# Substitutions in an antibody Fv modelled against an Hpt domain protein

The target was an Hpt domain protein from Rhodobacterales.

Target sequence: MIDWPRVAELRDEIGVTEFDEVVPLFLQEVEATIADLPLRLHSAPETEAALHSLRGSALNLGFSAFAAICDDYEKTASAGDTAGIDMTLIAGLYEQSREAFLRDLPNQIAA

Starting Fv, numbered sequentially along each chain: VH: QVQLVQSGAEVKKPGASVKVSCKAFGYMAPLLKIHWVRQAPGQGLEWVGWISLYNGNTNYAQKFQGRVTMTRDTSISTAYMELSRLRSDDTAVYYCARGGVKHSILRIWGQGTMVTVSS VL: DIQMTQSPSSVSASVGDRVTIACRASESISNDLNWYQQRPGKAPQLLIYAADKLESGVPSRFSGSGSGTDFTLTINSLQPEDFATYYCQQYDSDSPTFGGGTKLEIK

Predicted structure:
Amino acid sequence: MIDWPRVAELRDEIGVTEFDEVVPLFLQEVEATIADLPLRLHSAPETEAALHSLRGSALNLGFSAFAAICDDYEKTASAGDTAGIDMTLIAGLYEQSREAFLRDLPNQIAA
Amino acid sequence: QVQLVQSGAEVKKPGASVKVSCKAFGYMAPLLKIHWVRQAPGQGLEWVGWISLYNGNTNYAQKFQGRVTMTRDTSISTAYMELSRLRSDDTAVYYCARGGVKHSILRIWGQGTMVTVSS
Amino acid sequence: DIQMTQSPSSVSASVGDRVTIACRASESISNDLNWYQQRPGKAPQLLIYAADKLESGVPSRFSGSGSGTDFTLTINSLQPEDFATYYCQQYDSDSPTFGGGTKLEIK
């Protein structure tokens, strides 16, 4: 669900104190994009762009499972199909990823 | 890797303006602040101000208020510092440096941009 | 603005010596103090943050101490690469300020 090697790489690149400051802001931006996504479903190009952004954010933060669903739905939207996009699945998988990330982060970075 | 790459050296006359760029590379760079710090030849470090790449908010040292303008272009992750009404004592190396959201720990520095003001 | 006073302005020392550099703030800054090293012709590099925390990759011969208004950078067993200028910088306020610097020279 979480690519912890990627998370550790990110923290080393940014700096320890900066990582603690920016992760909450980054999650807030992802959540805003998810919340807006239902309003974009009328437009396949807009939906594709939003899912592309979510996939990129997910991969960079190590949310590997969430990135995979964003990739699948990005491809669906690229084909002009937004009716098949399950917003409950997107939101649910994001929340599971966020919970696992925040719960396990202290143990993963303490090593 | 997070890196800061600055624009090249500038030579200006008194009364002119200069605009220096600082391109930020790396993950999450758009969420942080870019600080500008200058150093006159043989002198110490002097803080000029910061700009948030995230929201465009700025904070300038009082000495530079009214002469400095900091801007950003989020599409290319680039901050700019423009200093107007230049005088010879503005001759310095101008560094950009990355600070945190709240904590001004300047962990990553650009290579510096020499600005020479001569008549 | 919070004023930062460094002393001494310069110090002459030999390889293997122990050197101490002081930094004083005009008002309490808690532990919100950084130390930077600047080699000639180079950008500054972070050594110490939060008064006493060593930045990743910085040799353990560097240490910081202090809180409130009085802070110290200590270099144990000087190496040839340590001859540089050192700056303190407060970040307790939204407008950080630097000390005047301490130049460490070969004796």

All structures and effects on binding were computed rather than measured.

## CDR-H3 and CDR-H1 at the target helices

The first variant carried VH G100A, at a CDR-H3 glycine that only grazed target E18 and E21. It ranked lower than the starting design, which remained the current lead. No reliable pose was obtained, but the loop may have lacked room for a methyl group or needed a conformation that glycine adopts more easily.

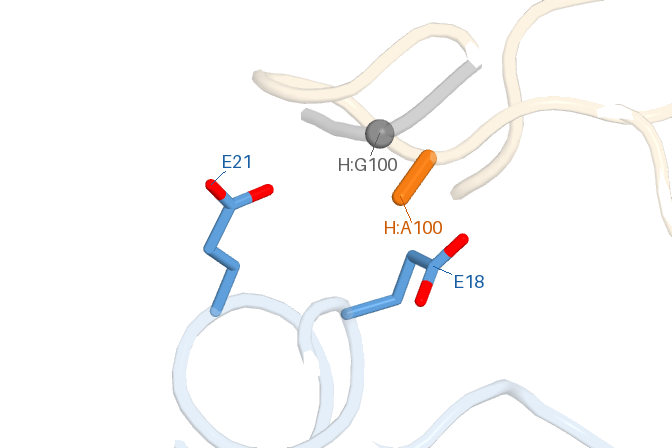
VH G100A near target E18 and E21, with the old side chain in gray, the new one in orange and target residues in blue. Each close-up shows one of several predicted models, with close polar atoms joined by dashes; some don't hold up in repeat predictions, and the text doesn't count them.

VH V101Y replaced a valine that lay against target E21 and L25 and hydrogen-bonded to E21 through its backbone. The calculation disfavored it. The tyrosine could not be placed with confidence, and its ring was possibly too large for the site.

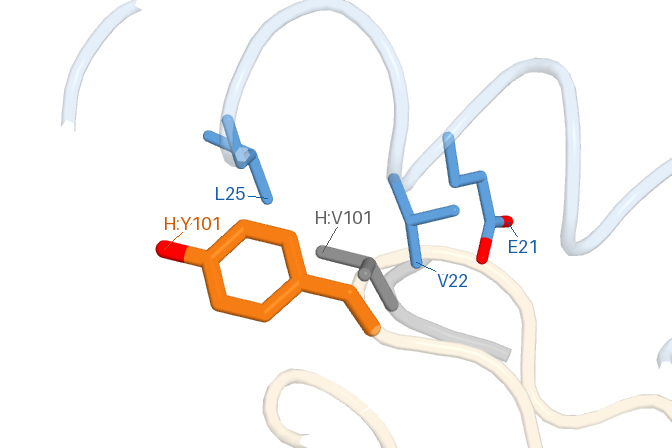
VH V101Y with target E21, V22 and L25.

In CDR-H1, VH Y27F removed the hydroxyl from a tyrosine that contacted target L10, F26 and N60 and hydrogen-bonded to the backbone of target L61. The variant ranked about level with the current lead and was not kept. Phenylalanine preserved the packing without the hydrogen bond, suggesting that the hydroxyl contributed little.

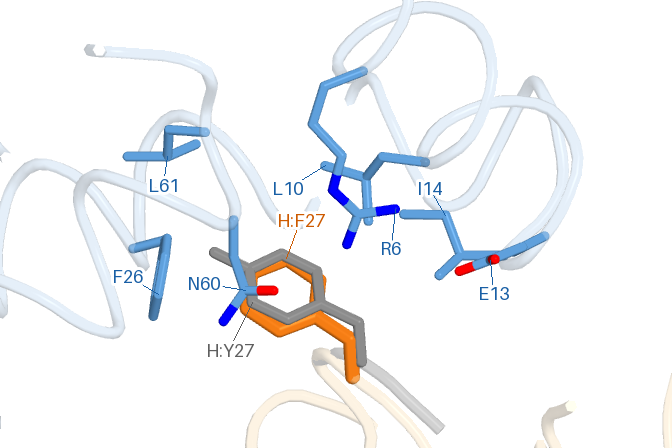
VH Y27F among target R6, L10, E13, I14, F26, N60 and L61.

VH Y27R and M28Y together changed that tyrosine and the adjacent methionine, which rested on target L10, I14, V22 and F26. The pair scored below the current lead and gave no dependable pose. A charged arginine may have suited this largely nonpolar patch poorly, although neither substitution was tested alone.

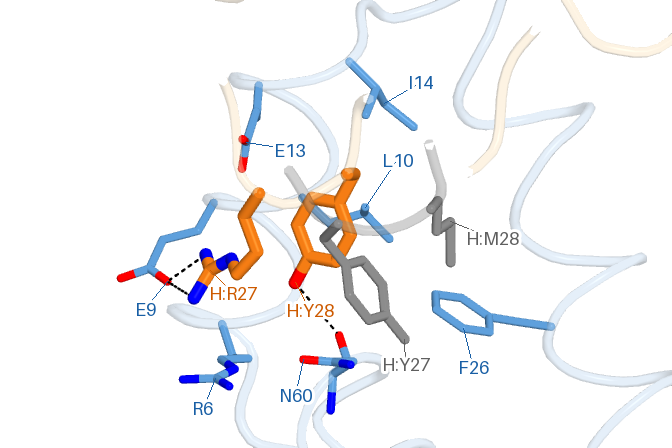
VH Y27R and M28Y with target R6, E9, L10, E13, I14, F26 and N60.

VH G100R put a long, basic side chain on the glycine bordering target E18 and E21. It was predicted to bind worse, and its contacts were uncertain. Any attraction to the glutamates apparently failed to offset the loss of glycine.

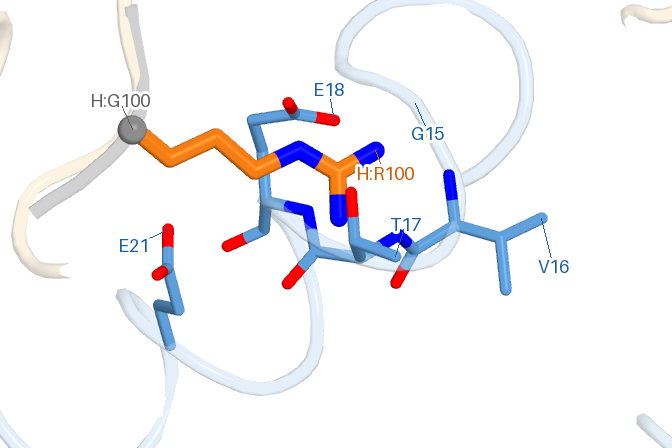
VH G100R, laid onto the current lead's pose, beside target G15, V16, T17, E18 and E21.

VH R98K altered an arginine that formed a salt bridge with target E18 and a hydrogen bond to the backbone of target I14. This variant ranked lower, with no trustworthy geometry. Lysine retained the charge, so arginine's branched guanidinium group may have been needed to reach both partners.

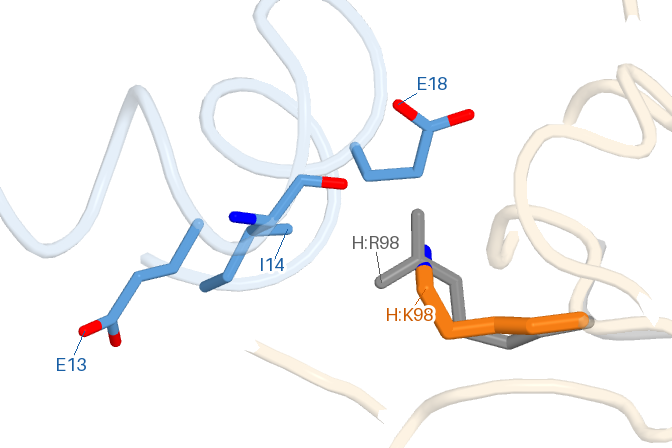
VH R98K, superposed on the current lead's pose, with target E13, I14 and E18.

VH L31Y exchanged a leucine in contact with target V22 and F26. The variant was predicted to bind far better and became the current lead. Tyrosine kept both contacts, extended to target L25 and E29, and hydrogen-bonded to E29. Elsewhere, VH L32 gained packing with target E18, as did VH Y54 with target L25. The ring probably covered more of the nonpolar helix face while delivering its hydroxyl to the acidic edge.

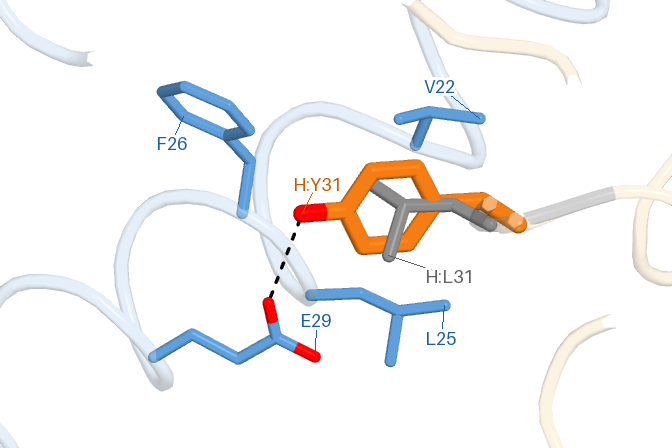
VH L31Y with target V22, L25, F26 and E29.

## Contacts around target I14 and V22

VH Y27N and R98Y were introduced together. In the current lead, VH Y27 touched target F26 and N60, while VH R98 lay against target I14 and bonded to its backbone. The variant scored far below that lead and could not be modelled reliably. Losing the ring at one site, the arginine at the other, or both could have been responsible.

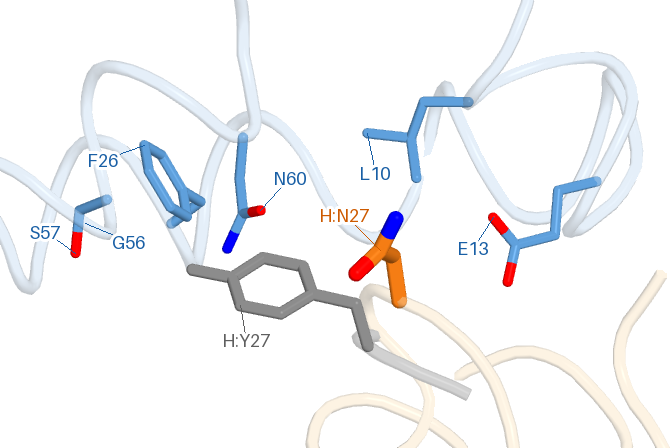
VH Y27N with target L10, E13, F26, G56, S57 and N60.

VH G100N and V101R replaced the glycine skirting target E18 and E21 and the valine seated on target E21 and L25. The calculation strongly disfavored the pair, and the binding geometry was unresolved. The result was consistent with limited room in this stretch of CDR-H3, but it did not separate the two substitutions.

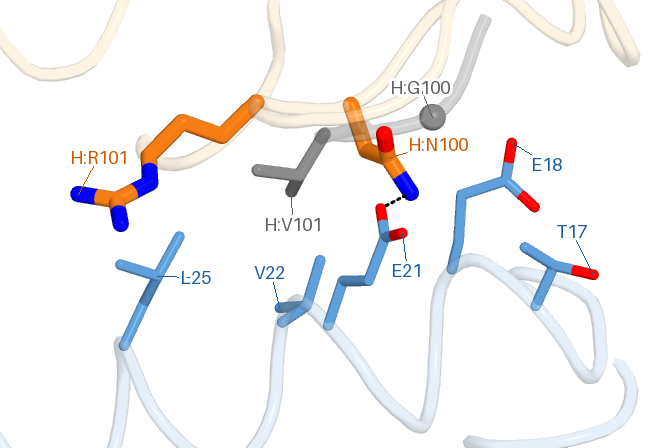
VH G100N and V101R near target T17, E18, E21, V22 and L25.

VH M28L changed the methionine lying across target L10, I14, V22 and F26. Predicted binding was essentially unchanged, and methionine was retained. Leucine met the same residues, and VL Y49 picked up a contact with target T17. The two aliphatic side chains seemed interchangeable on this patch.

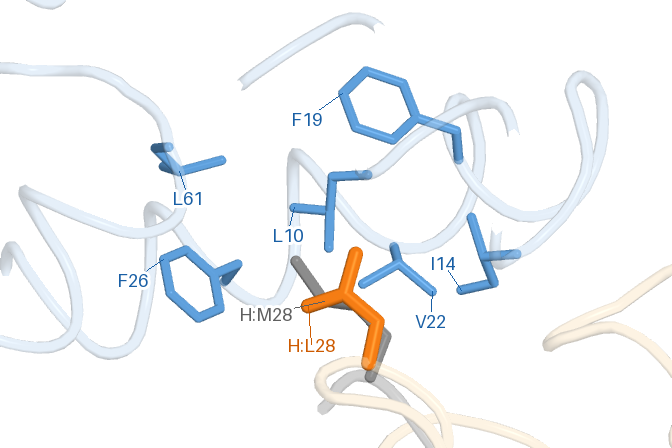
VH M28L among target L10, I14, F19, V22, F26 and L61.

VH L32Y replaced a leucine that touched target I14, E18 and V22. It ranked lower than the current lead. Tyrosine kept only the V22 contact, although VH R98 regained its salt bridge with target E18 and VH K102 packed against target E21. The ring, or perhaps just its hydroxyl, may have been hard to accommodate beside target I14 and E18.

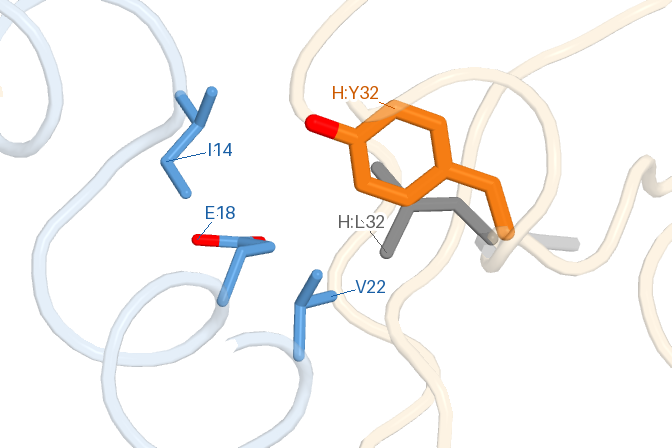
VH L32Y with target I14, E18 and V22.

## Target E21 and the adjoining nonpolar face

VH H103R altered a histidine that hydrogen-bonded to target E21 through both backbone and side chain. The calculation favored this variant, which became the current lead. Arginine retained the backbone bond, formed a salt bridge with E21, hydrogen-bonded to the backbone of target T17 and packed against both residues. VH V101 also gained contact with target V22, and VL Y49 with target T17. Greater reach and a positive charge probably suited this acidic surface.

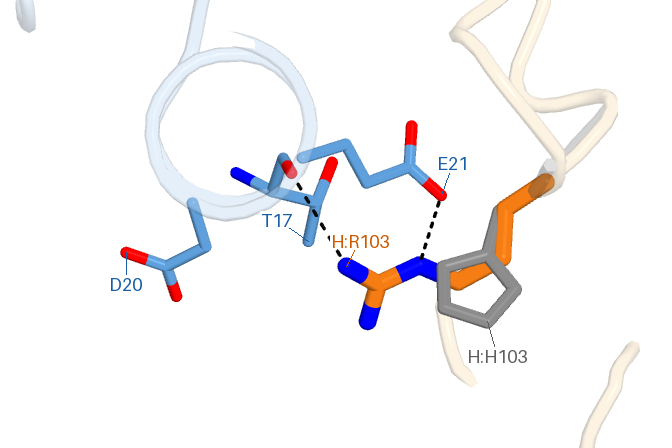
VH H103R beside target T17, D20 and E21.

VH Y54H, in CDR-H2, was combined with VH V101L. The tyrosine had contacted target L25 and E29 and hydrogen-bonded to E29, and the valine had touched target E21, V22 and L25. The pair scored below the current lead. Both new side chains packed only against L25, and the bond from VH 54 to E29 disappeared, although the backbone bond to E21 survived. VH L32 also lost contact with target V22. These losses plausibly explained the drop, which could not be assigned to either substitution.

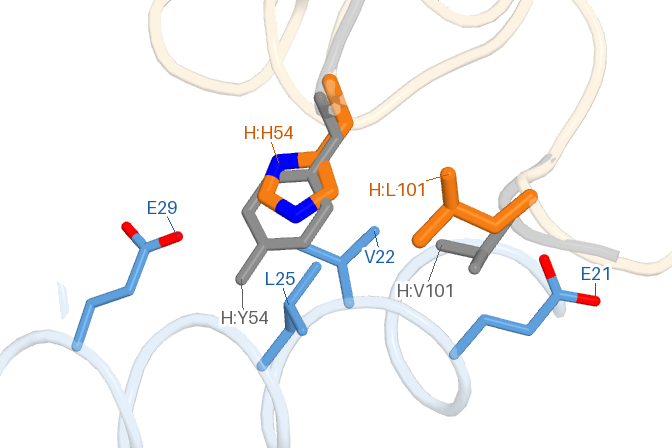
VH Y54H and V101L with target E21, V22, L25 and E29.

VH M28F and L32F replaced a methionine then touching target I14, V22 and F26 and a leucine touching target I14, E18 and V22. The variant ranked higher, and both substitutions were carried forward. VH F28 met target L10, V22, F26 and N60, while VH F32 kept all of the leucine's partners. VH R98 and R107 gained packing with target E18, though R98 no longer packed against I14. Rings without hydroxyls may have filled the nonpolar surface more completely, but their separate contributions were unknown.

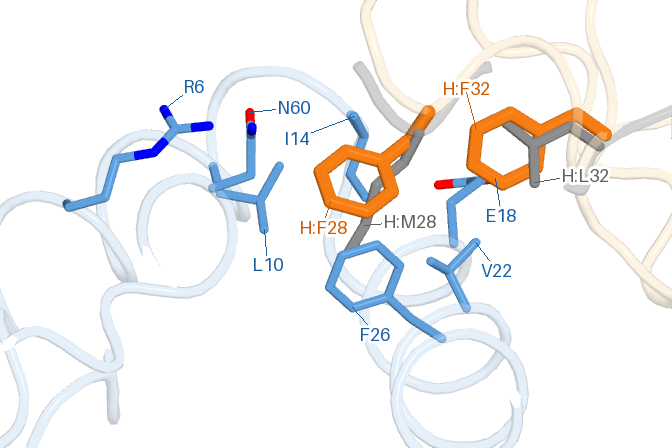
VH M28F and L32F with target R6, L10, I14, E18, V22, F26 and N60.

VH G100K substituted lysine for the glycine that still only brushed target E18 and E21. It was predicted to bind far worse than the current lead. No credible pose emerged, and, as with the other replacements here, crowding or loop strain was a likely cause.

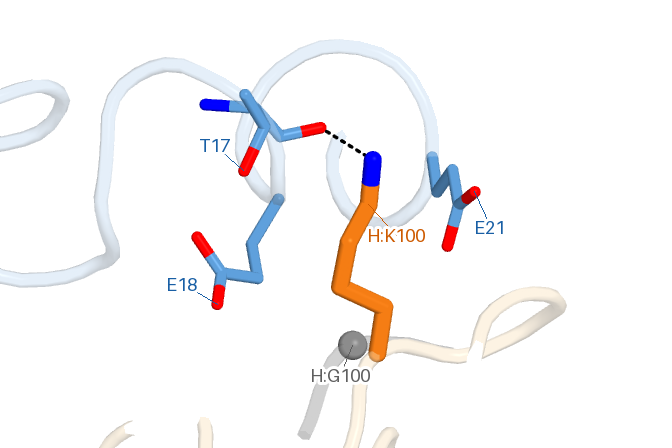
VH G100K near target T17, E18 and E21.

## The interface as a whole

The best design carried VH M28F, L31Y, L32F and H103R. It ranked far above the starting Fv, and its interface was modelled with confidence.

Final sequence: VH: QVQLVQSGAEVKKPGASVKVSCKAFGYFAPYFKIHWVRQAPGQGLEWVGWISLYNGNTNYAQKFQGRVTMTRDTSISTAYMELSRLRSDDTAVYYCARGGVKRSILRIWGQGTMVTVSS VL: DIQMTQSPSSVSASVGDRVTIACRASESISNDLNWYQQRPGKAPQLLIYAADKLESGVPSRFSGSGSGTDFTLTINSLQPEDFATYYCQQYDSDSPTFGGGTKLEIK

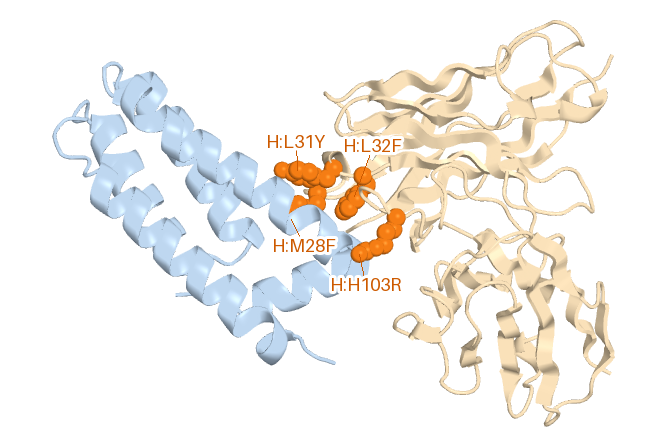
The final complex, with the target in pale blue, the Fv in pale orange and side chains that differ from the start as orange spheres.

On the nonpolar face formed by target L10, I14, V22, L25 and F26, the predictions favored an aromatic CDR-H1. Tyrosine at VH 31 gave the largest predicted gain and joined VH Y54 in hydrogen-bonding to target E29. Phenylalanines at VH 28 and 32 were favored as a pair, and VH 27 accepted tyrosine or phenylalanine.

At target E18 and E21, the predictions favored arginine at VH 98 and 103, together with backbone hydrogen bonds from VH 101 to 103 to E21. VH R107 also formed a salt bridge with target E18 and, with VH I105 and VL Y49, contacted target T17, although these positions were not varied.

The calculation disfavored every replacement of VH G100, even basic ones near the target's glutamates, and every variant with a residue larger than valine at VH 101. It also disfavored tyrosine at VH 32, lysine at VH 98, and the paired substitutions that removed the ring at VH 27 or the tyrosine at VH 54.